Changing a nanobody against restriction endonuclease subunit S

The target is restriction endonuclease subunit S from Bacillota, or possibly one domain of it. The binder is a 116-residue nanobody.

Target sequence: MELKQLASIIQGNIPTRIEVSEGVSIETITMQELNYIANVSDDLPVEKHIVVQGDKLNTYSLTQNKDVVVGLSSGKAIVIDNKRANRLILSNLAIIRIKDTNLLDPYYLCWLINNNKAEIRKMQQGTTAVSIIPLSKLKSFDVTLVPIETQRTIGKIDELKRQRDRTTHSIEAKKADVLAQQLMIIYEKESKDGKKRV

Starting nanobody: QVQLQESGGGLVQAGGSLRLSCAASGNIPSNWLLGWYRQAPGKEREFVAGIKQKTPWYADSVKGRFTISRDNAKNTVYLQMNSLKPEDTAVYYCAAAEQNTKDQYWGQGTQVTVSS

Structure prediction before any mutation:
């Protein structure tokens, strides 16, 4: 079944069309934050804001809890939680807002998108170093509707795996830092006169 | 149909505080944008503060001085205005915007006057 039959697909705001010098500051969802949440990058996201007109605030593409947000260059997806609701998205991202969560589970859809590399490559039309998914191709994404209980099970397991993988990687990085520190202490202790070689 | 009624306006000296209330005639879902706007004489209406669920937004001119909050049980939104300046003198309007249709509902306004 095509995704457009199951969800509304909303492209992010074009920054040059909405940004103003004085107005209301809104936090955005960045590609950096998406990549961090999706375990594509270990770089901690930097909070980013854009100033927009306050009286047009309800016209902008803002996230909602349980939205699936997709990076149009990476083809990677995340599910928006309550902490990330009401964030502005920019035109490098798209929101997939599911019409009926009893028919399509957002975590299952997120898993499908992140684990269907062949279909993602077909959606990317670029011939340069940067490939962009057209919104029309995302709307035509094929969704296999298995029973909703199976979808929820897959979605829960994928979310738990994502959280576990992030925690494990963080621990291993800290262990590596501690070991590097210990080696430097040994080196400095064994060096005569405490002088460093250059 | 949603009807909004502001209260709590009045005359206050500069540096003082005032709390505005906006009562709604019906239940307003938390995912609607609730907000305060103001209009000074001879000026266009401007955004002051808004809230959607637990996320607040403020105009730069009031950030740090004004606080928007919501009491869902009372179906009421508040604007706590501290460190008031003469430039804050205006009619203050409460507004609600429906999430899907973006239809807007407005109160009748309450006067706030800040004297030197």
């Amino acid at each position: 079944m095509e995704l457009k039959q199951l969800a509304s697909i909303i492209q992010g705001n074009i920054p040059t069309r909405i940004e103003v010098s004085e107005g209301v500051s809104i936090e955005t969802i960045t590609m950096q934050e998406l990549n961090y949440i999706a375990n594509v990058s270990d770089d901690l996201p930097v909070e980013k804001h854009i100033v927009v007109q306050g009286d047009k605030l309800n016209t902008y593409s803002l996230t909602q809890n349980k939205d699936v947000v997709v990076g149009l260059s990476s083809g990677k997806a995340i599910v928006i939680d309550n902490k990330r609701a009401n964030r502005l998205i920019l035109s490098n991202l798209a929101i997939i807002r599911i019409k009926d969560t009893n028919l399509l589970d957002p975590y299952y859809l997120c898993w499908l998108i992140n684990n269907n590399k062949a279909e993602i490559r077909k959606m990317q039309q670029g011939t340069t170093a940067v490939s962009i998914i057209p919104l029309s191709k995302l709307k035509s994404f094929d969704v296999t509707l298995v029973p909703i209980e199976t979808q929820r099970t897959i979605g829960k397991i994928d979310e738990l795996k994502r959280q576990r993988d992030r925690t494990t990687h963080s621990i291993e990085a800290k262990k590596a830092d501690v070991l590097a520190q210990q080696l430097m202490i040994i080196y400095e202790k064994e060096s005569k006169d405490g002088k460093k070689r250059v | 149909q949603v009807q909004l009624q502001e209260s709590g306006g009045g005359l206050v000296q500069a540096g003082g505080s005032l709390r505005l209330s906006c009562a709604a005639s019906g239940n307003i879902p938390s995912n609607w944008l609730l907000g305060w706007y103001r209009q000074a004489p001879g000026k266009e209406r401007e955004f002051v503060a808004g809230i959607k669920q637990k996320t607040p937004w403020y105009a730069d001119s009031v950030k740090g001085r004004f606080t928007i909050s919501r009491d869902n049980a009372k179906n009421t939104v508040y604007l706590q205005m501290n460190s008031l300046k003469p430039e804050d003198t205006a009619v203050y309007y409460c507004a609600a915007a429906e999430q899907n249709t973006k239809d807007q509902y407005w109160g009748q306004g309450t006067q706030v006057t800040v004297s030197s």

The site takes in the target's G23 to I26, a stretch from G54 to L62 that includes a helical segment, a loop carrying A85 and N86, and the strand residue R97. Numbering runs sequentially along each chain, not by an antibody scheme.

Structures and outcomes here are all computed rather than measured, with every verdict on binding drawn from a predicted interface score. Each mutant is built on and compared with the baseline, the best design so far. All changes are in the nanobody.

1. What does K52→E do in CDR2? Result: predicted binding is much weaker. The baseline lysine rests against the target's N86 and hydrogen-bonds to it through its backbone. Glutamate is shorter and reverses the charge, and either could disturb that fit. The mutant has no reliable pose, so the cause stays uncertain.

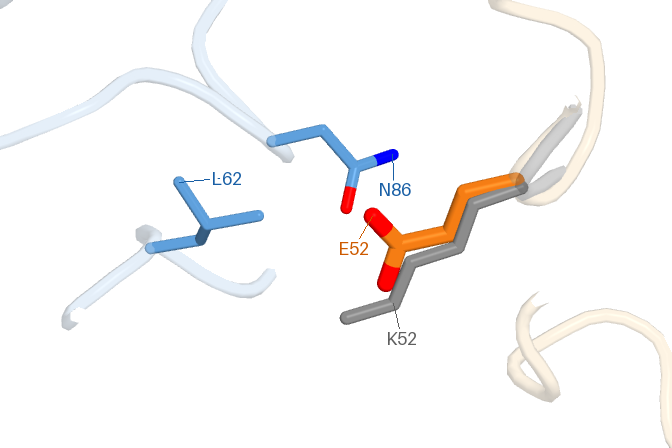
K52→E overlaid on the baseline pose near target L62 and N86, with the old side chain gray, the new one orange and target residues blue. Throughout, dashed lines are the polar contacts of just the one model drawn; some don't hold up in repeat predictions, and the text doesn't count them.

2. How does L33→P fare in CDR1? Result: it ranks far lower. The leucine lies against the target's helical L57 and N58, while the proline mutant finds no convincing placement. Proline has less reach and constrains the backbone, which may spoil this packing.

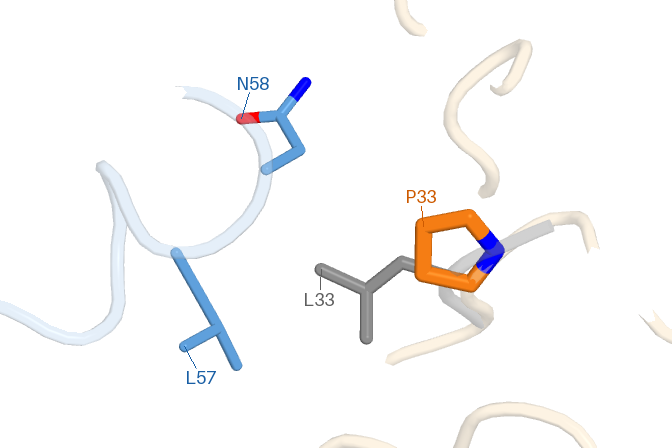
L33→P overlaid on the baseline pose, with target L57 and N58.

3. What about Q99→R in CDR3? Result: the change is expected to hurt badly. The glutamine has no consistent contact with the target, so no lost interaction explains the drop. Arginine's length or charge may be hard to accommodate, but the modelled complex is too uncertain to say.

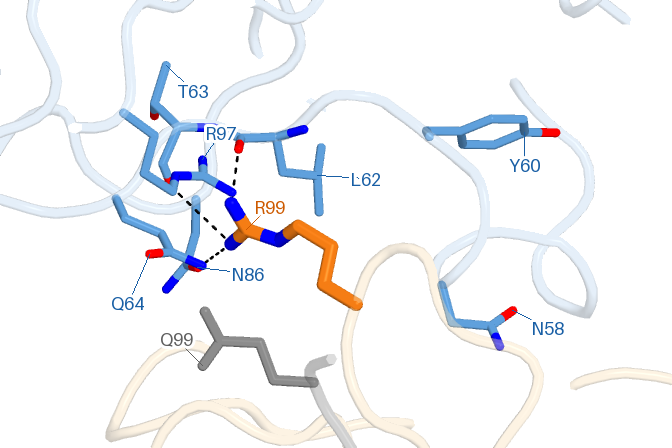
Q99→R with nearby target residues including N58, Y60, L62 and R97.

4. How does W57→L compare in CDR2? Result: it scores far below the baseline. The tryptophan spans the target's V24, I26, L57 and N86, joining several parts of the site. Leucine is also hydrophobic but probably covers too little of that surface, and the mutant cannot be placed with confidence.

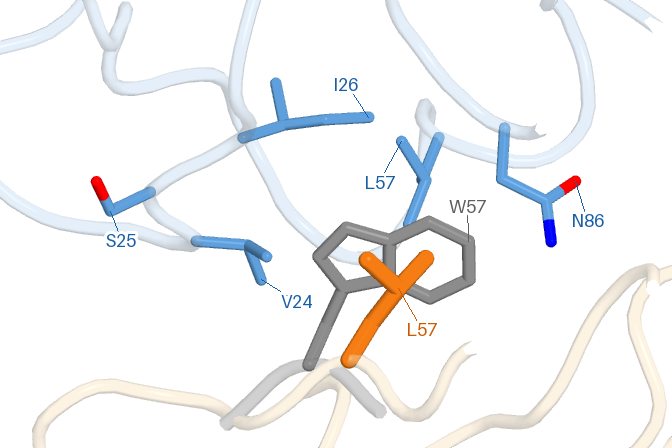
W57→L with target V24, S25, I26, L57 and N86.

5. What happens with T55→L/Y58→F, both in CDR2? Result: the pair is inferior by the score, and its pose is unreliable. The nanobody's T55 sits against the target's N86 and hydrogen-bonds to it, whereas Y58 only grazes the target's G23 and V24. Each change removes a hydroxyl. The threonine's bond seems the likelier loss, but this mutant cannot separate the two.

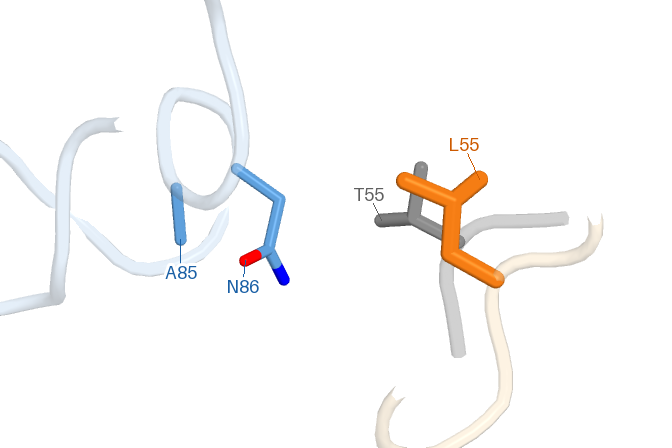
T55→L beside target A85 and N86.

6. And L33→Y/Y58→F? Result: predicted binding is far weaker, with no dependable pose. A large aromatic ring may crowd the spot where leucine meets the target's L57 and N58. The nanobody's lightly engaged position 58 changes too, so neither change can take the blame alone.

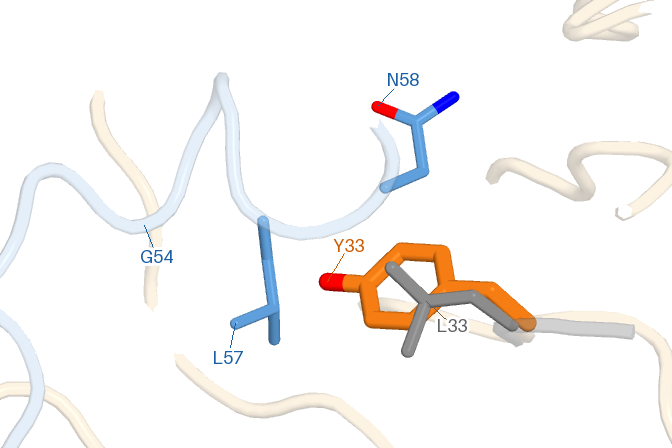
L33→Y overlaid on the baseline pose, with target G54, L57 and N58.

7. What is the effect of L33→K? Result: this mutant ranks much lower and has no well-defined placement. Lysine trades a branched hydrocarbon for a flexible chain with a positive tip, plausibly a poor partner for the target's nonpolar L57.

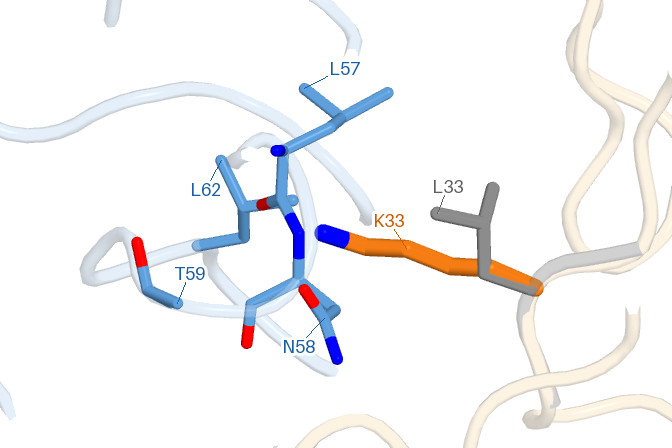
L33→K overlaid on the baseline pose, with target L57, N58, T59 and L62.

8. How does K52→F do? Result: it is far inferior by the score, and its pose is uncertain. Phenylalanine keeps the backbone groups that bond to the target's N86, but its rigid, nonpolar ring may fit poorly beside that polar amide.

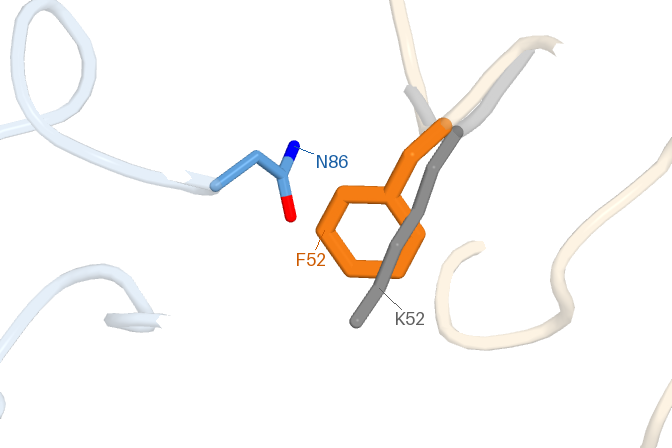
K52→F overlaid on the baseline pose beside target N86.

9. What about K52→T? Result: predicted binding is much weaker, again without a trustworthy pose. Threonine is small and polar, so bulk or a negative charge cannot be the whole explanation at this position. Lysine's reach, its positive charge or both may matter beside the target's N86.

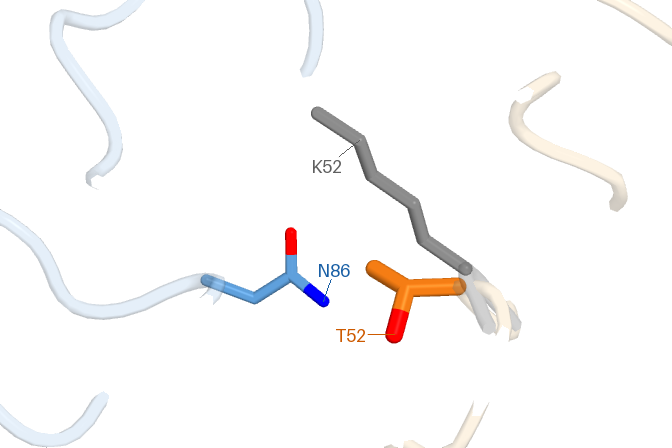
K52→T overlaid on the baseline pose beside target N86.

10. Where does L33→E land? Result: far below the baseline, with no clear binding pose. Both charges have now fared poorly here, which suggests that the patch at the target's L57 and N58 prefers an uncharged side chain of about leucine's size.

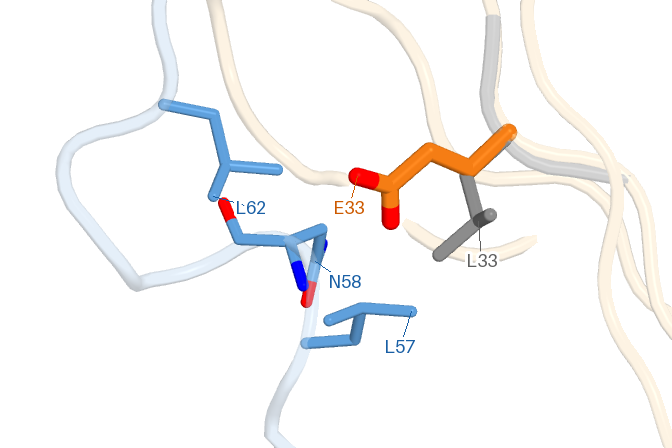
L33→E overlaid on the baseline pose, with target L57, N58 and L62.

11. What does K52→S/T55→V do? Result: the pair is expected to hurt greatly, and its pose is unreliable. Both original residues touch and hydrogen-bond to the target's N86. Serine gives up lysine's length and charge, while valine keeps threonine's shape without its hydroxyl. Either could account for the drop.

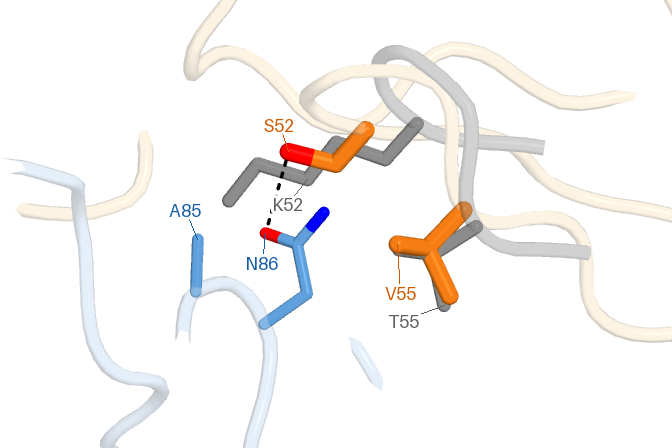
K52→S/T55→V beside target A85 and N86.

12. How does T101→Y fare in CDR3? Result: it ranks higher and becomes the baseline. The threonine has no lasting target contact, whereas the tyrosine hydrogen-bonds through its backbone to the target's N58. The nanobody's Q99 now lies against N58 and bonds to the backbone of the target's L57 and N58, while its K102 loses its packing on the target's T59. The gain seems to come from a resettled loop more than from the ring touching anything.

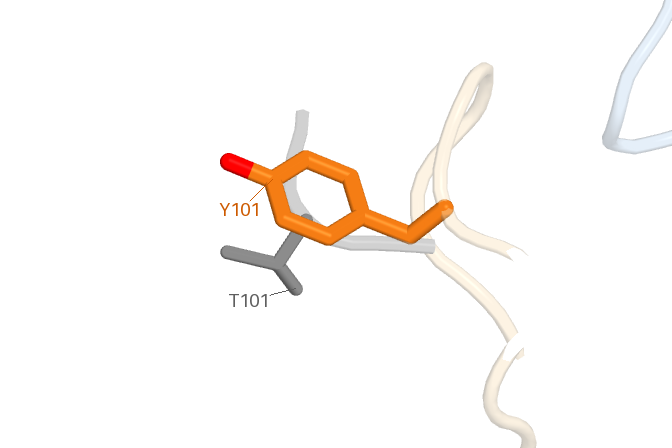
T101→Y with the old binder overlaid on the new pose and no target residue close enough to draw.

13. What happens with T55→S? Result: it scores far below the new baseline, in which the threonine lies against the target's N86. Serine keeps the hydroxyl but drops the methyl, and no reliable pose emerges. A hydroxyl alone appears insufficient, so threonine's branched shape probably matters.

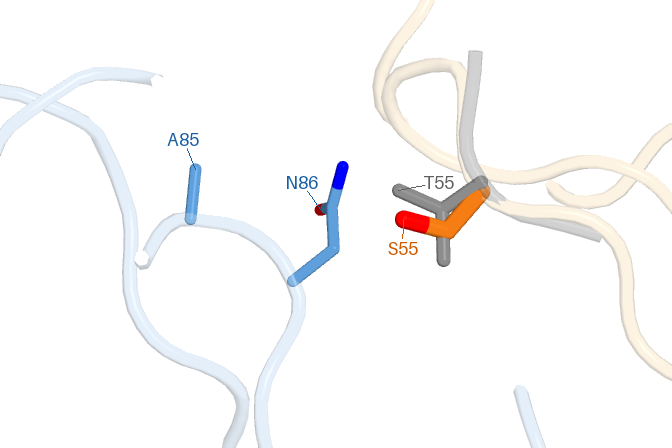
T55→S overlaid on the baseline pose, with target A85 and N86.

14. What about L33→I/K102→P, in CDR1 and CDR3? Result: predicted binding is stronger, and both changes carry forward. Isoleucine keeps leucine's size, nonpolar character and packing on the target's L57 and N58. The lysine only brushes the target's N58 and T59, and proline brushes just N58. The nanobody's Q104 also gains a hydrogen bond to the backbone of the target's D55. Proline may steady CDR3, but the credit belongs to the pair.

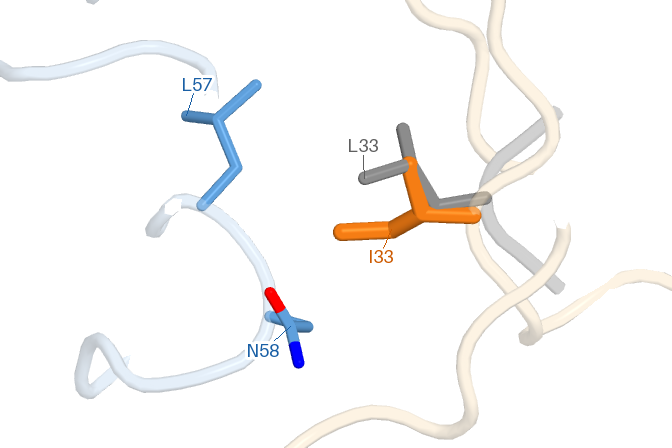
L33→I beside target L57 and N58.

15. How does Y101→I compare? Result: it scores about level with the baseline, so tyrosine stays. Isoleucine makes the same backbone hydrogen bond to the target's N58. This suggests that the position works through its main chain and needs no aromatic ring.

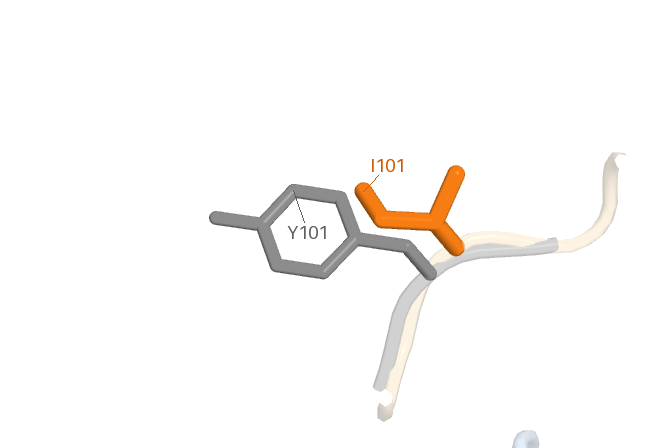
Y101→I, with no target residue close enough to draw.

16. What does Q104→K do in CDR3? Result: it is superior by the score and joins the baseline. Glutamine and lysine both hydrogen-bond to the backbone of the target's D55, so the contacts alone do not explain the gain. A positive charge near that acidic residue may help, though no salt bridge is modelled.

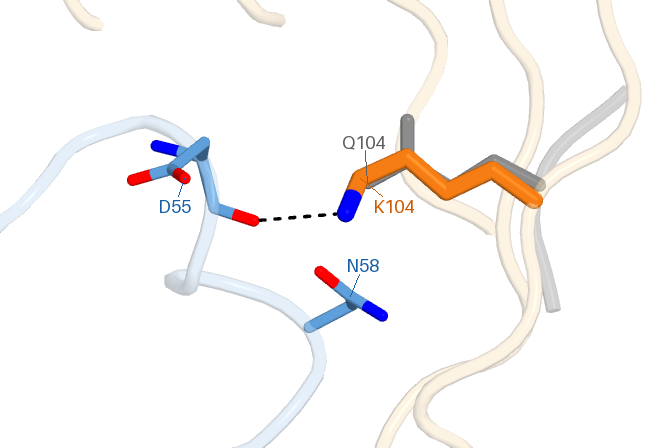
Q104→K with target D55 and N58.

17. And W57→L/A59→M in CDR2? Result: the mutant ranks far lower and is set aside. Leucine keeps the tryptophan's contacts with the target's I26 and L57 and adds V24, but loses L62 and N86. Where alanine only skims the target's G23 and V24, methionine settles against G23, and the nanobody's D60 gains a backbone-to-backbone hydrogen bond with that glycine. These additions evidently do not compensate. Since W57→L also fares badly alone, the lost ring is the likelier cause.

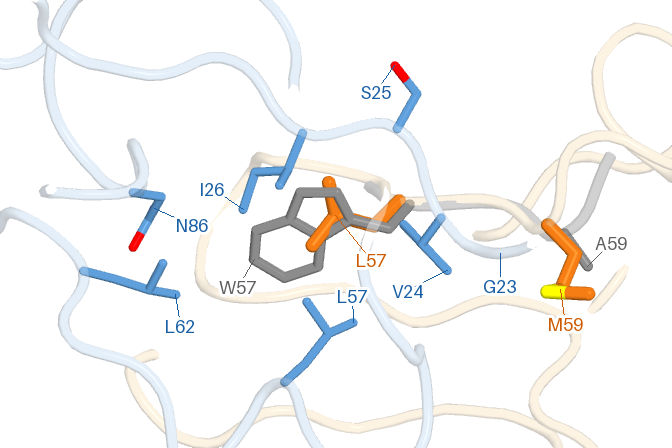
W57→L/A59→M with target G23, V24, S25, I26, L57, L62 and N86.

The best design overall is mutant 16, carrying L33→I/T101→Y/K102→P/Q104→K. It ranks far above the start, and its interface is predicted with confidence.

Final nanobody: QVQLQESGGGLVQAGGSLRLSCAASGNIPSNWILGWYRQAPGKEREFVAGIKQKTPWYADSVKGRFTISRDNAKNTVYLQMNSLKPEDTAVYYCAAAEQNYPDKYWGQGTQVTVSS

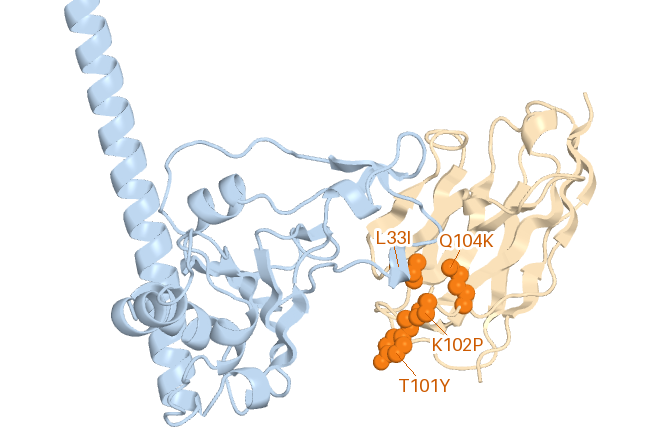
The final complex, with the target pale blue, the nanobody pale orange and the side chains that differ from the start as orange spheres.

So what does this target want? The predictions favor a hydrophobic core with hydrogen bonds around it. The nanobody's W57 supplies a broad ring across the target's I26, L57, L62 and N86, and position 33 suits leucine or isoleucine against the target's L57 and N58. Framework residues Y37 and F47, never varied, cover the target's D55 and its V24, G54 and L57, respectively. At the target's N86, the predictions favor keeping the nanobody's long, positive K52 and branched, polar T55, with the untested Q53 adding another hydrogen bond.

In CDR3, the favored arrangement has Q99 bonding to the backbone of the target's L57, N58 and Y60, while the main chain at nanobody positions 100 and 101 holds the target's N58. Tyrosine or isoleucine serves at 101, proline is accepted at 102, and lysine at 104 is preferred beside the target's D55. The predictions argue against charge or proline at nanobody position 33, and probably a large ring there too, as well as arginine at 99, leucine in place of W57, and every replacement tried for K52 or T55.